# Editing a nanobody against the CPZ-55 prophage protein

The target was the CPZ-55 prophage protein from Escherichia, possibly a single domain of it. The binding site was a helical surface with hydrophobic side chains and charged residues nearby.

Target sequence: MLALRVVFGIARTVAERVSDLKHSPLSEQPLKRQMLRLWAEYSLGTINRLIAGKLKDGSSLHECSPDEKEFVKRLKLIRADIHSQLASVGCDLED

Starting nanobody, 113 residues: EVQLVESGGGVVQPGGSLRLSCVASRIDLSLYVMAWYRQTPGNQRDWLATIFPSGVTFYADSVKGRFTVSRDNAKNTVYLQMNSLRPEDTALYYCRDDVLDYWGQGTLVTVSS

Computed backbone of the complex, before any changes:
């Protein structure tokens, strides 16, 4: 439950910030792009740790059950969508 | 459960300074992207400043040069130093974990003669 809330929240935030960047004045876009790229790096890192089952910062986000393969497939699909949205504004990041 | 608690708000005259604090429990703040927002009645929350784990910071144009966000990892605390305060800075100020989407309850700043 908590893992899905975090990942959906990140996906929603990406959609909002990509849309905001696209509708921003050109003079503001370079700074907004830099911020989005940095923010996305840490946010994708969180998703990657959830996929790998390695979130260890004292959070209870790592509570995956034995039926993890289908759950992980869903997380990977959401991650792919996030990468696609980031690419649309020049924020390509490595997995 | 993750908890963020803001403090340091109060009443100050124009041109004055305040330092807001945001203390976290149950997470290590040094690992997360942290941000400050403010809200006036009838408006959406406005972004003010962001600090990344690397120490890199970003500011909204309205506060750039007057506000400084910083972090003290030993105290698990993020600060907002507010200088040259103006009446339009009057608002409820919030700390946020910008990735995990946790918010504090806010601390009130009033800038009045």
């Amino acid at each position: 439950m908590l893992a899905l809330r975090v990942v959906f929240g990140i996906a929603r935030t990406v959609a909002e910030r990509v849309s905001d960047l696209k509708h921003s004045p050109l003079s503001e876009q370079p700074l907004k792009r830099q911020m989005l790229r940095l923010w996305a790096e840490y946010s994708l890192g969180t998703i990657n740790r959830l996929i790998a089952g390695k979130l260890k910062d004292g959070s209870s986000l790592h509570e995956c059950s034995p039926d993890e393969k289908e759950f992980v497939k869903r997380l990977k699909l959401i991650r792919a969508d996030i990468h696609s949205q980031l690419a649309s504004v020049g924020c390509d990041l490595e997995d | 459960e993750v908890q963020l608690v803001e403090s340091g708000g109060g009443v100050v005259q124009p041109g004055g300074s305040l330092r807001l604090s945001c203390v976290a429990s149950r997470i290590d703040l040094s690992l997360y992207v942290m941000a400050w927002y403010r809200q006036t009645p009838g408006n959406q929350r406005d972004w003010l400043a962001t600090i990344f784990p690397s120490g890199v910071t970003f500011y909204a144009d309205s506060v750039k040069g007057r506000f400084t966000v910083s972090r003290d990892n030993a105290k698990n605390t993020v600060y907002l130093q507010m200088n040259s305060l103006r009446p339009e800075d009057t608002a409820l100020y919030y700390c946020r974990d910008d990735v995990l989407d946790y918010w504090g309850q806010g601390t009130l700043v009033t800038v009045s003669s």

All structures and outcomes here are model predictions, and experiments might show different effects on binding. Numbering runs sequentially along each chain and follows no antibody scheme.

The starting binder's CDR2 loop lay against target Leu31, Gln34, Met35, Leu38, Trp39 and Tyr42. CDR1 also touched Tyr42, framework Trp47 met target Met35, and CDR3 reached target Val6, Ile10, Arg17 and Trp39. Edited residues below always belong to the binder.

## Trial 1: Phe52→Leu

Phe52 in CDR2 rested against target Leu38, Trp39 and Tyr42. With leucine there, predicted binding was far weaker than for the starting design, and no reliable pose emerged. This partly aromatic patch may need a flat ring.

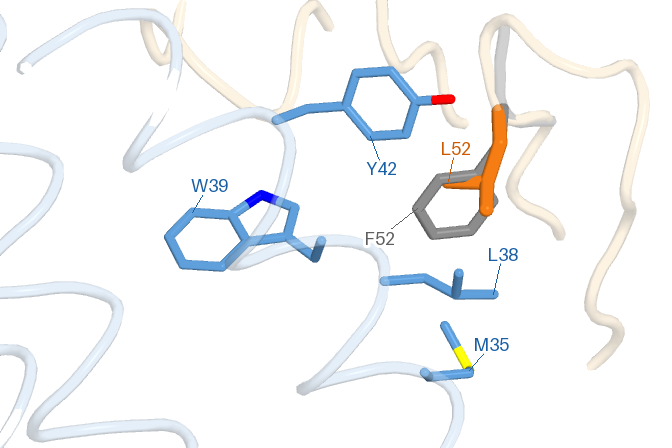
Phe52→Leu overlaid on the earlier pose, with the old side chain gray, the new one orange, and target Met35, Leu38, Trp39 and Tyr42 blue. In every panel, a dashed line is a polar contact in that particular model; the description keeps to bonds found in a majority of the models.

## Trial 2: Phe52→Val, Leu100→Tyr

Valine replaced the same ring, while tyrosine replaced CDR3's Leu100, which touched target Val6. The pair was predicted to destabilize the complex greatly, leaving its arrangement uncertain. Valine may have been too short, though either edit could have been responsible.

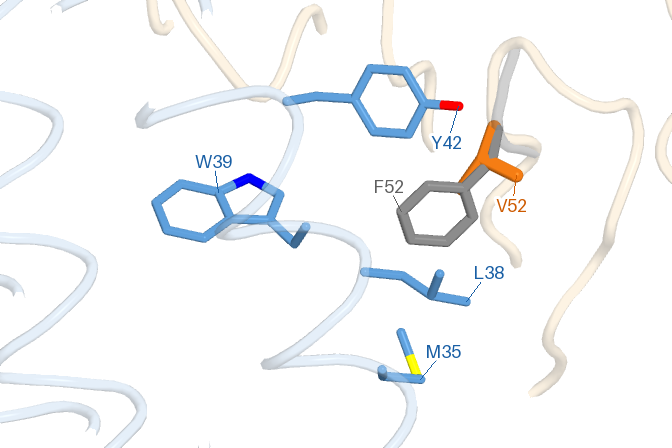
Phe52→Val on the earlier pose, beside target Met35, Leu38, Trp39 and Tyr42.

## Trial 3: Phe52→Trp, Leu100→Ile

A larger ring replaced Phe52 at target Leu38, Trp39 and Tyr42, and Leu100, at target Val6, became its isomer. This was a much poorer predicted binder, with no dependable pose. Both residues stayed hydrophobic, suggesting that shape mattered at one position or both.

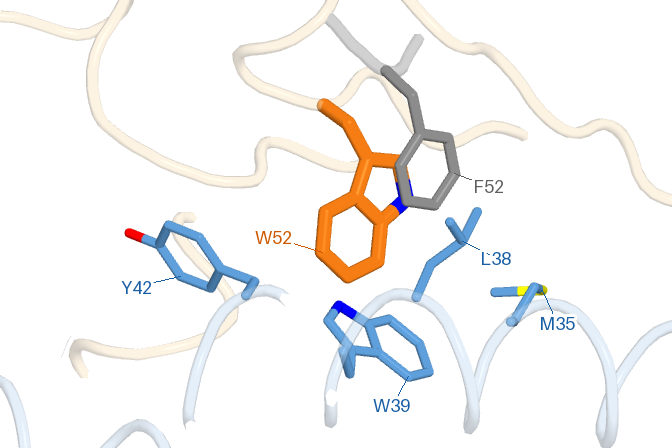
Phe52→Trp beside target Met35, Leu38, Trp39 and Tyr42.

## Trial 4: Phe52→Met

Flexible methionine took over Phe52's place against target Leu38, Trp39 and Tyr42. The modelled interaction got far weaker, and the binder could not be placed reliably. Like leucine, methionine apparently could not stand in for the rigid ring.

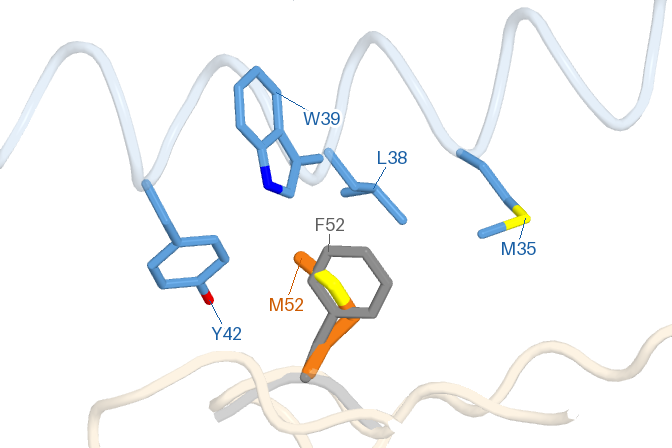
Phe52→Met on the earlier pose, beside target Met35, Leu38, Trp39 and Tyr42.

## Trial 5: Leu100→Pro

Leu100, in contact with target Val6, became proline. Predicted binding was much weaker, with no clear pose. Proline has less reach and restricts the backbone, either of which could have disrupted the fit of CDR3.

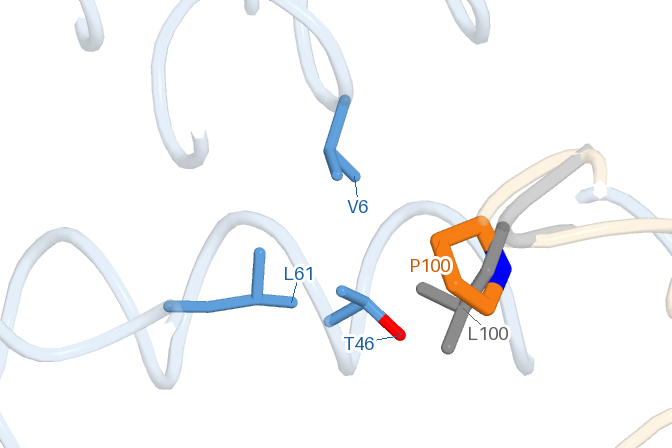
Leu100→Pro on the earlier pose, with target Val6, Thr46 and Leu61.

## Trial 6: Asp98→Val, Leu100→Phe

In CDR3, Asp98 formed a salt bridge with target Arg17 and a backbone hydrogen bond with Trp39, while Leu100 touched target Val6. Valine and phenylalanine together gave a far poorer predicted binder without a settled pose. Lost polarity or added bulk might explain it.

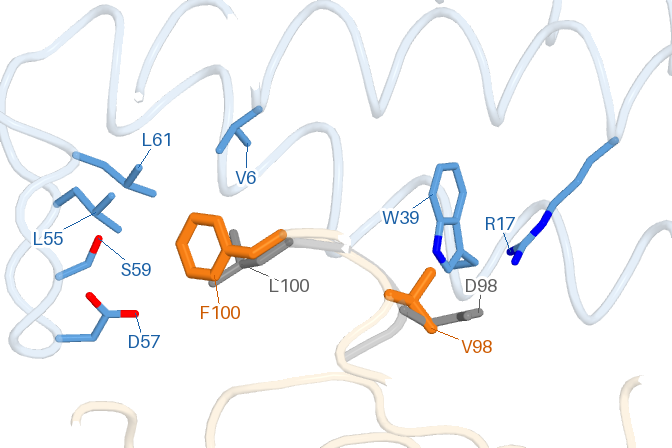
Asp98→Val and Leu100→Phe on the earlier pose, with target residues including Val6, Arg17 and Trp39.

## Trial 7: Ile27→His

Ile27 in CDR1 had no persistent contact with the target. With histidine, the modelled interaction got far stronger, making this the best design so far. His27 made no lasting contact either, although binder Val99 gained one with target Trp39. The contacts did not explain so large a gain; an indirect effect on loop shape was possible.

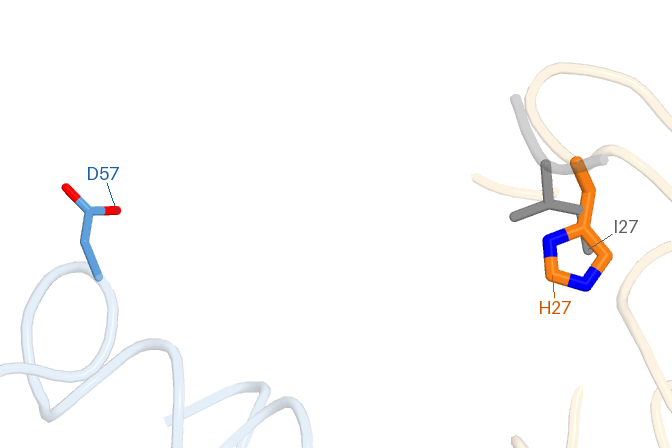
Ile27→His, with target Asp57.

## Trial 8: Val33→Pro, Asp98→Asn

On the His27 design, proline replaced CDR1's Val33, which touched target Tyr42, and asparagine replaced Asp98, the partner of target Arg17 and Trp39. The edits were predicted to stabilize the complex, and both were carried forward.

The pose shifted. Pro33 lay against target Trp39 and Tyr42. Asn98 gave up the salt bridge, but made a backbone hydrogen bond with target Arg12, hydrogen-bonded to Thr13 and leaned on Trp39. Binder Leu31 gained a backbone hydrogen bond with target Tyr42, binder Phe58 reached target Leu38, and binder Val99 reached target Val6. Binder Phe52 and Val99 lost target Tyr42 and Ser43, respectively.

Binder Arg96 also no longer sat near target Arg17. Relief of that repulsion and closer packing around Trp39 may have helped, but neither edit could be credited alone.

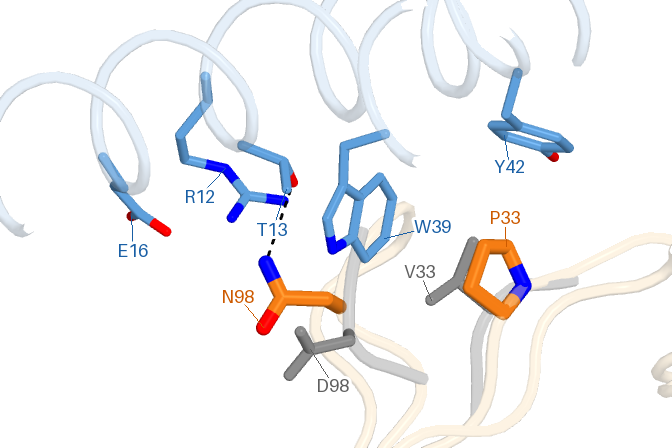
Val33→Pro and Asp98→Asn, with the old binder laid onto the new pose, beside target Arg12, Thr13, Glu16, Trp39 and Tyr42.

## Trial 9: Leu100→Arg

Leu100 now rested on target Arg5 and Val6. With arginine, predicted binding was far weaker than for the best design so far, and the pose was unreliable. A positive charge probably suited neither neighbour.

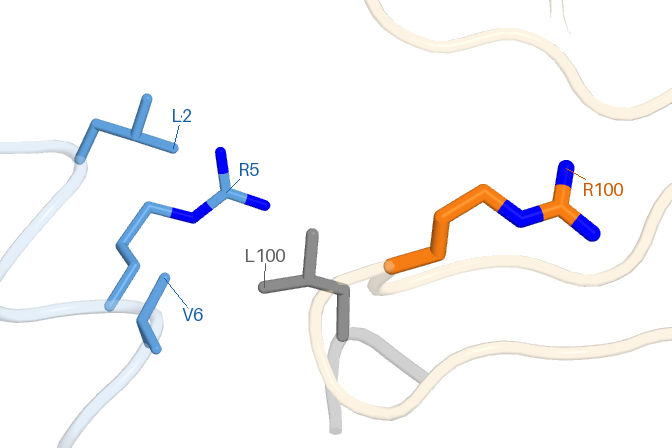
Leu100→Arg beside target Leu2, Arg5 and Val6.

## Trial 10: Val56→Leu, Leu100→Thr

CDR2's Val56, against target Leu38, was lengthened to leucine, and Leu100, against target Arg5 and Val6, became threonine. The modelled interaction got much weaker, with no trustworthy placement. Small, polar threonine may have covered Val6 poorly, though its effect was not isolated.

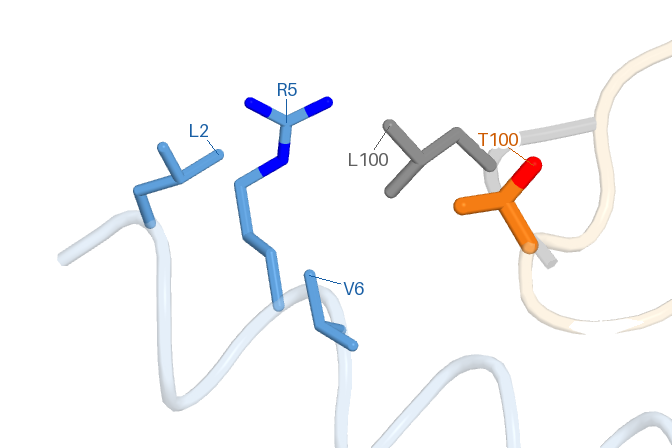
Leu100→Thr beside target Leu2, Arg5 and Val6.

## Trial 11: Thr50→Val, Phe58→Tyr

In CDR2, Thr50 grazed target Met35, and Phe58 covered target Leu31, Gln34, Met35 and Leu38. Removing a hydroxyl at 50 and adding one at 58 gave a poorer predicted binder. Val50 made no consistent contact, and Tyr58 kept the ring's partners except Met35. Binder Phe52 regained target Tyr42, while binder Asn98 lost its bond to target Thr13. These mixed changes offered no clear cause.

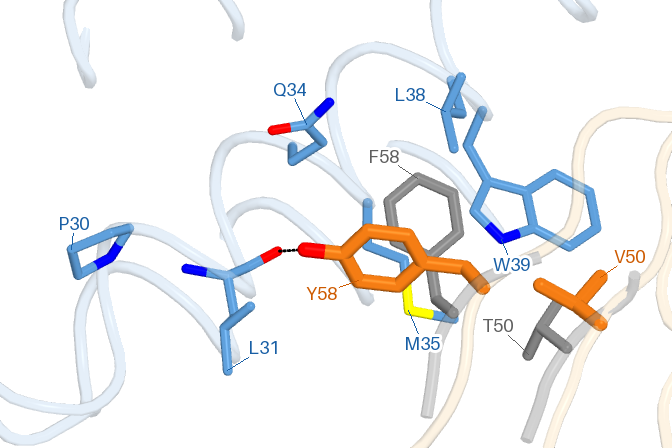
Thr50→Val and Phe58→Tyr with target residues including Leu31, Gln34, Met35 and Leu38.

## Trial 12: Leu31→Ile, Leu100→Ile

Binder Leu31 made a backbone hydrogen bond with target Tyr42, and Leu100 lay on target Arg5 and Val6. With isoleucine at both, predicted binding was weaker. Ile31 kept the bond, but Ile100 only brushed Arg5. Binder Val99 lost its contact with target Gly9 and its backbone hydrogen bond with Arg12, while binder Tyr32 and Phe52 gained target Val6 and Met35, respectively. Branching nearer the backbone at 100 may have loosened CDR3.

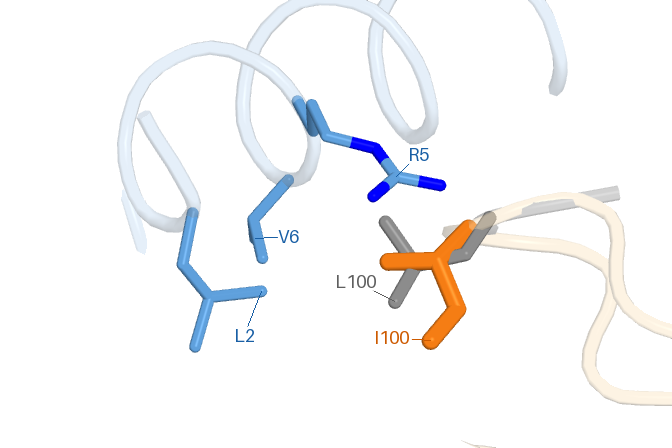
Leu100→Ile beside target Leu2, Arg5 and Val6.

## Trial 13: Phe58→Ala, Asp101→Trp

Alanine replaced Phe58, which spanned target Leu31, Gln34, Met35 and Leu38, and tryptophan replaced CDR3's Asp101, which skimmed target Arg12. The combination was predicted to destabilize the complex severely, and no firm pose remained. Bulk at 101 may have disturbed CDR3, but the two effects could not be separated.

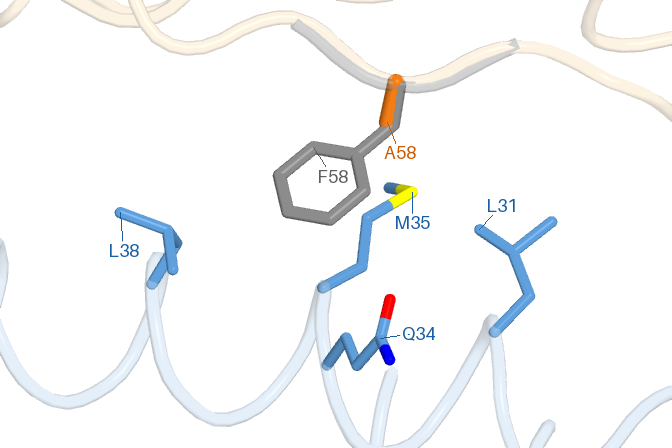
Phe58→Ala on the earlier pose, beside target Leu31, Gln34, Met35 and Leu38.

## Trial 14: Asp101→Glu, Tyr102→Pro

Asp101, marginally touching target Arg12, became glutamate, and CDR3's Tyr102, hydrogen-bonded to target Arg5, became proline. The result was a far poorer predicted binder of uncertain orientation. Glutamate kept the charge, so losing tyrosine and constraining the backbone seemed the likelier cause.

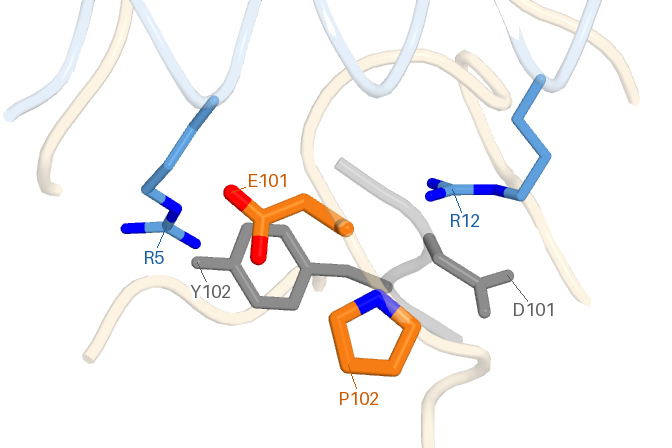
Asp101→Glu and Tyr102→Pro with target Arg5 and Arg12.

## Trial 15: Phe52→Leu, Ser54→Asp

Leucine replaced Phe52, now against target Leu38 and Trp39, and aspartate replaced CDR2's Ser54, in slight contact with Leu38. The modelled interaction got far weaker, and no convincing pose was found. Losing the ring might have been enough, whatever the added charge did.

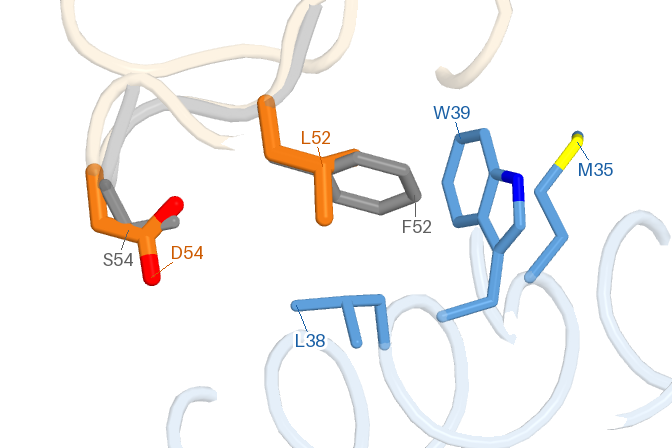
Phe52→Leu and Ser54→Asp on the earlier pose, beside target Met35, Leu38 and Trp39.

## Trial 16: Phe52→Leu

Leucine alone replaced Phe52 at target Leu38 and Trp39. Predicted binding was again much weaker, without a reliable pose. The preference for phenylalanine thus appeared to have survived the shift in pose.

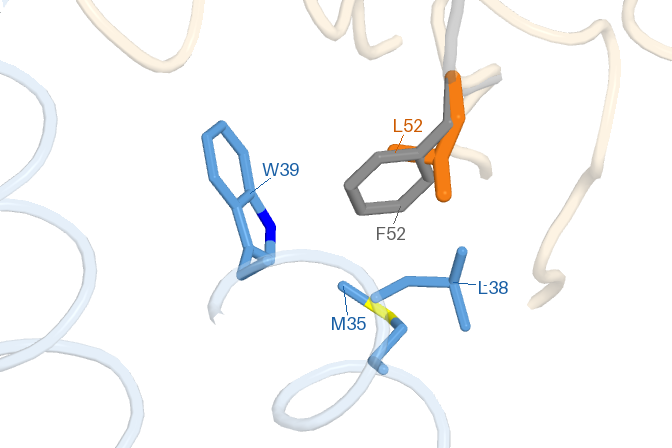
Phe52→Leu on the earlier pose, beside target Met35, Leu38 and Trp39.

## Trial 17: Tyr32→Leu, Pro33→Phe

In CDR1, Tyr32 lightly touched target Val6 and Tyr42, while Pro33 sat against target Trp39 and Tyr42. Leucine and phenylalanine in their places were predicted to destabilize the complex markedly, leaving the pose unresolved. Phenylalanine may have been too large for proline's space, though losing tyrosine could also have mattered.

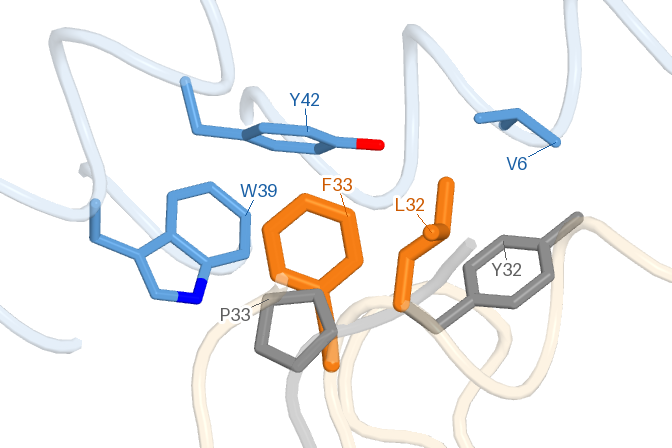
Tyr32→Leu and Pro33→Phe with target Val6, Trp39 and Tyr42.

## Trial 18: Pro33→Gly, Tyr102→Asp

Glycine replaced Pro33 at target Trp39 and Tyr42, and aspartate replaced Tyr102, the hydrogen-bond partner of target Arg5. This was a much poorer predicted binder that could not be positioned with confidence. Any attraction to Arg5 apparently failed to offset a more flexible CDR1, the missing tyrosine, or both.

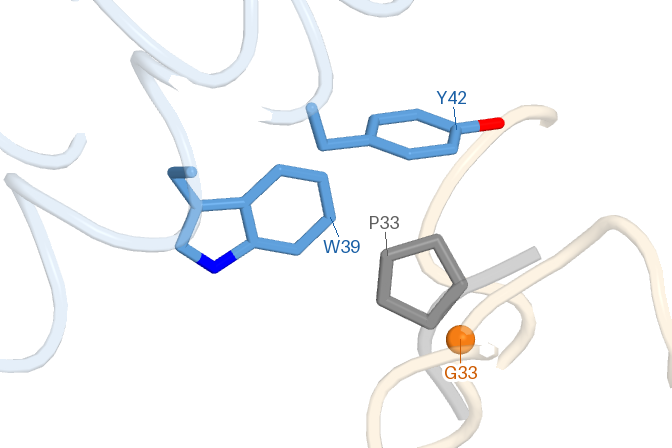
Pro33→Gly on the earlier pose, beside target Trp39 and Tyr42.

## Trial 19: Val56→Asp, Phe58→Gly

Val56, against target Leu38, became aspartate, and Phe58, across target Leu31, Gln34, Met35 and Leu38, became glycine. The modelled interaction got stronger, and both edits were kept.

Asp56 still touched Leu38 but sat near the like-charged target Glu41, and Gly58 only grazed Met35. Binder Phe52 gained target Met35 and Tyr42, binder Tyr32 gained target Val6, and binder Asn98 lost its bond to target Thr13. The edited residues' own contacts did not explain the gain. Removing the ring may have let CDR2 settle differently, but neither edit was tested alone.

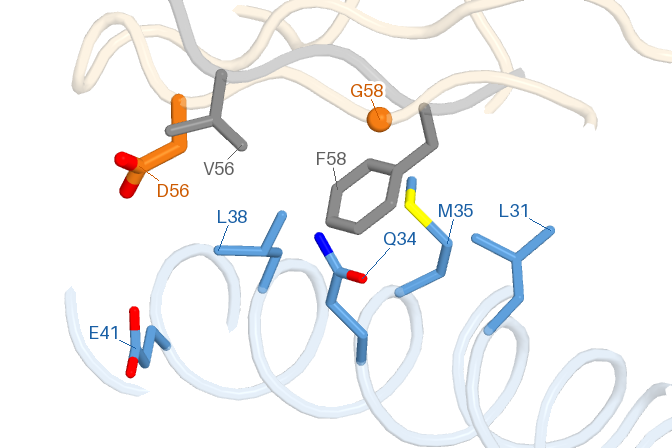
Val56→Asp and Phe58→Gly with target Leu31, Gln34, Met35, Leu38 and Glu41.

## The overall best design

The best design carried Ile27→His, Val33→Pro, Val56→Asp, Phe58→Gly and Asp98→Asn. It was a far better predicted binder than the start, with a confidently modelled interface.

Final sequence: EVQLVESGGGVVQPGGSLRLSCVASRHDLSLYPMAWYRQTPGNQRDWLATIFPSGDTGYADSVKGRFTVSRDNAKNTVYLQMNSLRPEDTALYYCRDNVLDYWGQGTLVTVSS

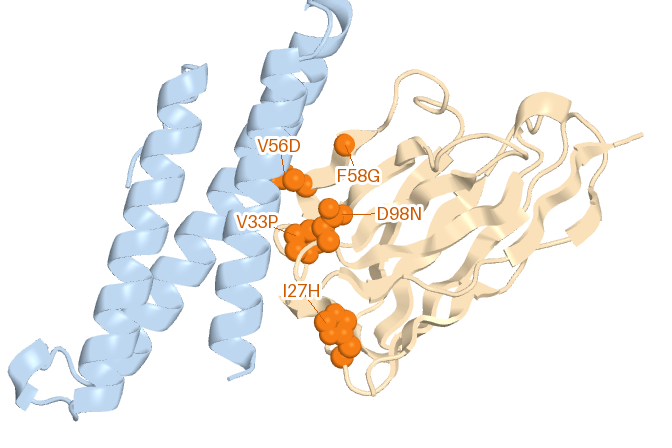
The final complex, with the target pale blue, the binder pale orange, and side chains that differ from the start as orange spheres.

## What this target wants from a binder

The predictions favored hydrophobic cover over target Met35, Leu38, Trp39 and Tyr42. Binder Phe52 spanned this patch, supported by compact Pro33, Pro53 and framework Trp47, while binder Leu31 made a backbone hydrogen bond with Tyr42.

On the other side of the site, they favored aliphatic CDR3 residues: Val99 against target Val6, Gly9, Ile10 and Trp39, and Leu100 against target Leu2, Arg5 and Val6. Binder Tyr32 added cover on Val6. Neutral polar residues supplied hydrogen bonds, Asn98 to target Arg12 and Tyr102 to target Arg5.

Histidine at binder position 27 was favored despite making no steady contact. Pro33 with Asn98, and Asp56 with Gly58, were supported only as pairs, and showed that the starting salt bridge and the ring at 58 could be given up.

The predictions argued most clearly against replacing Phe52 or Leu100, since every variant that did so fared worse, even with similar side chains. Replacing Pro33, Asp101 or Tyr102 was also disfavored, though that evidence came only from paired edits.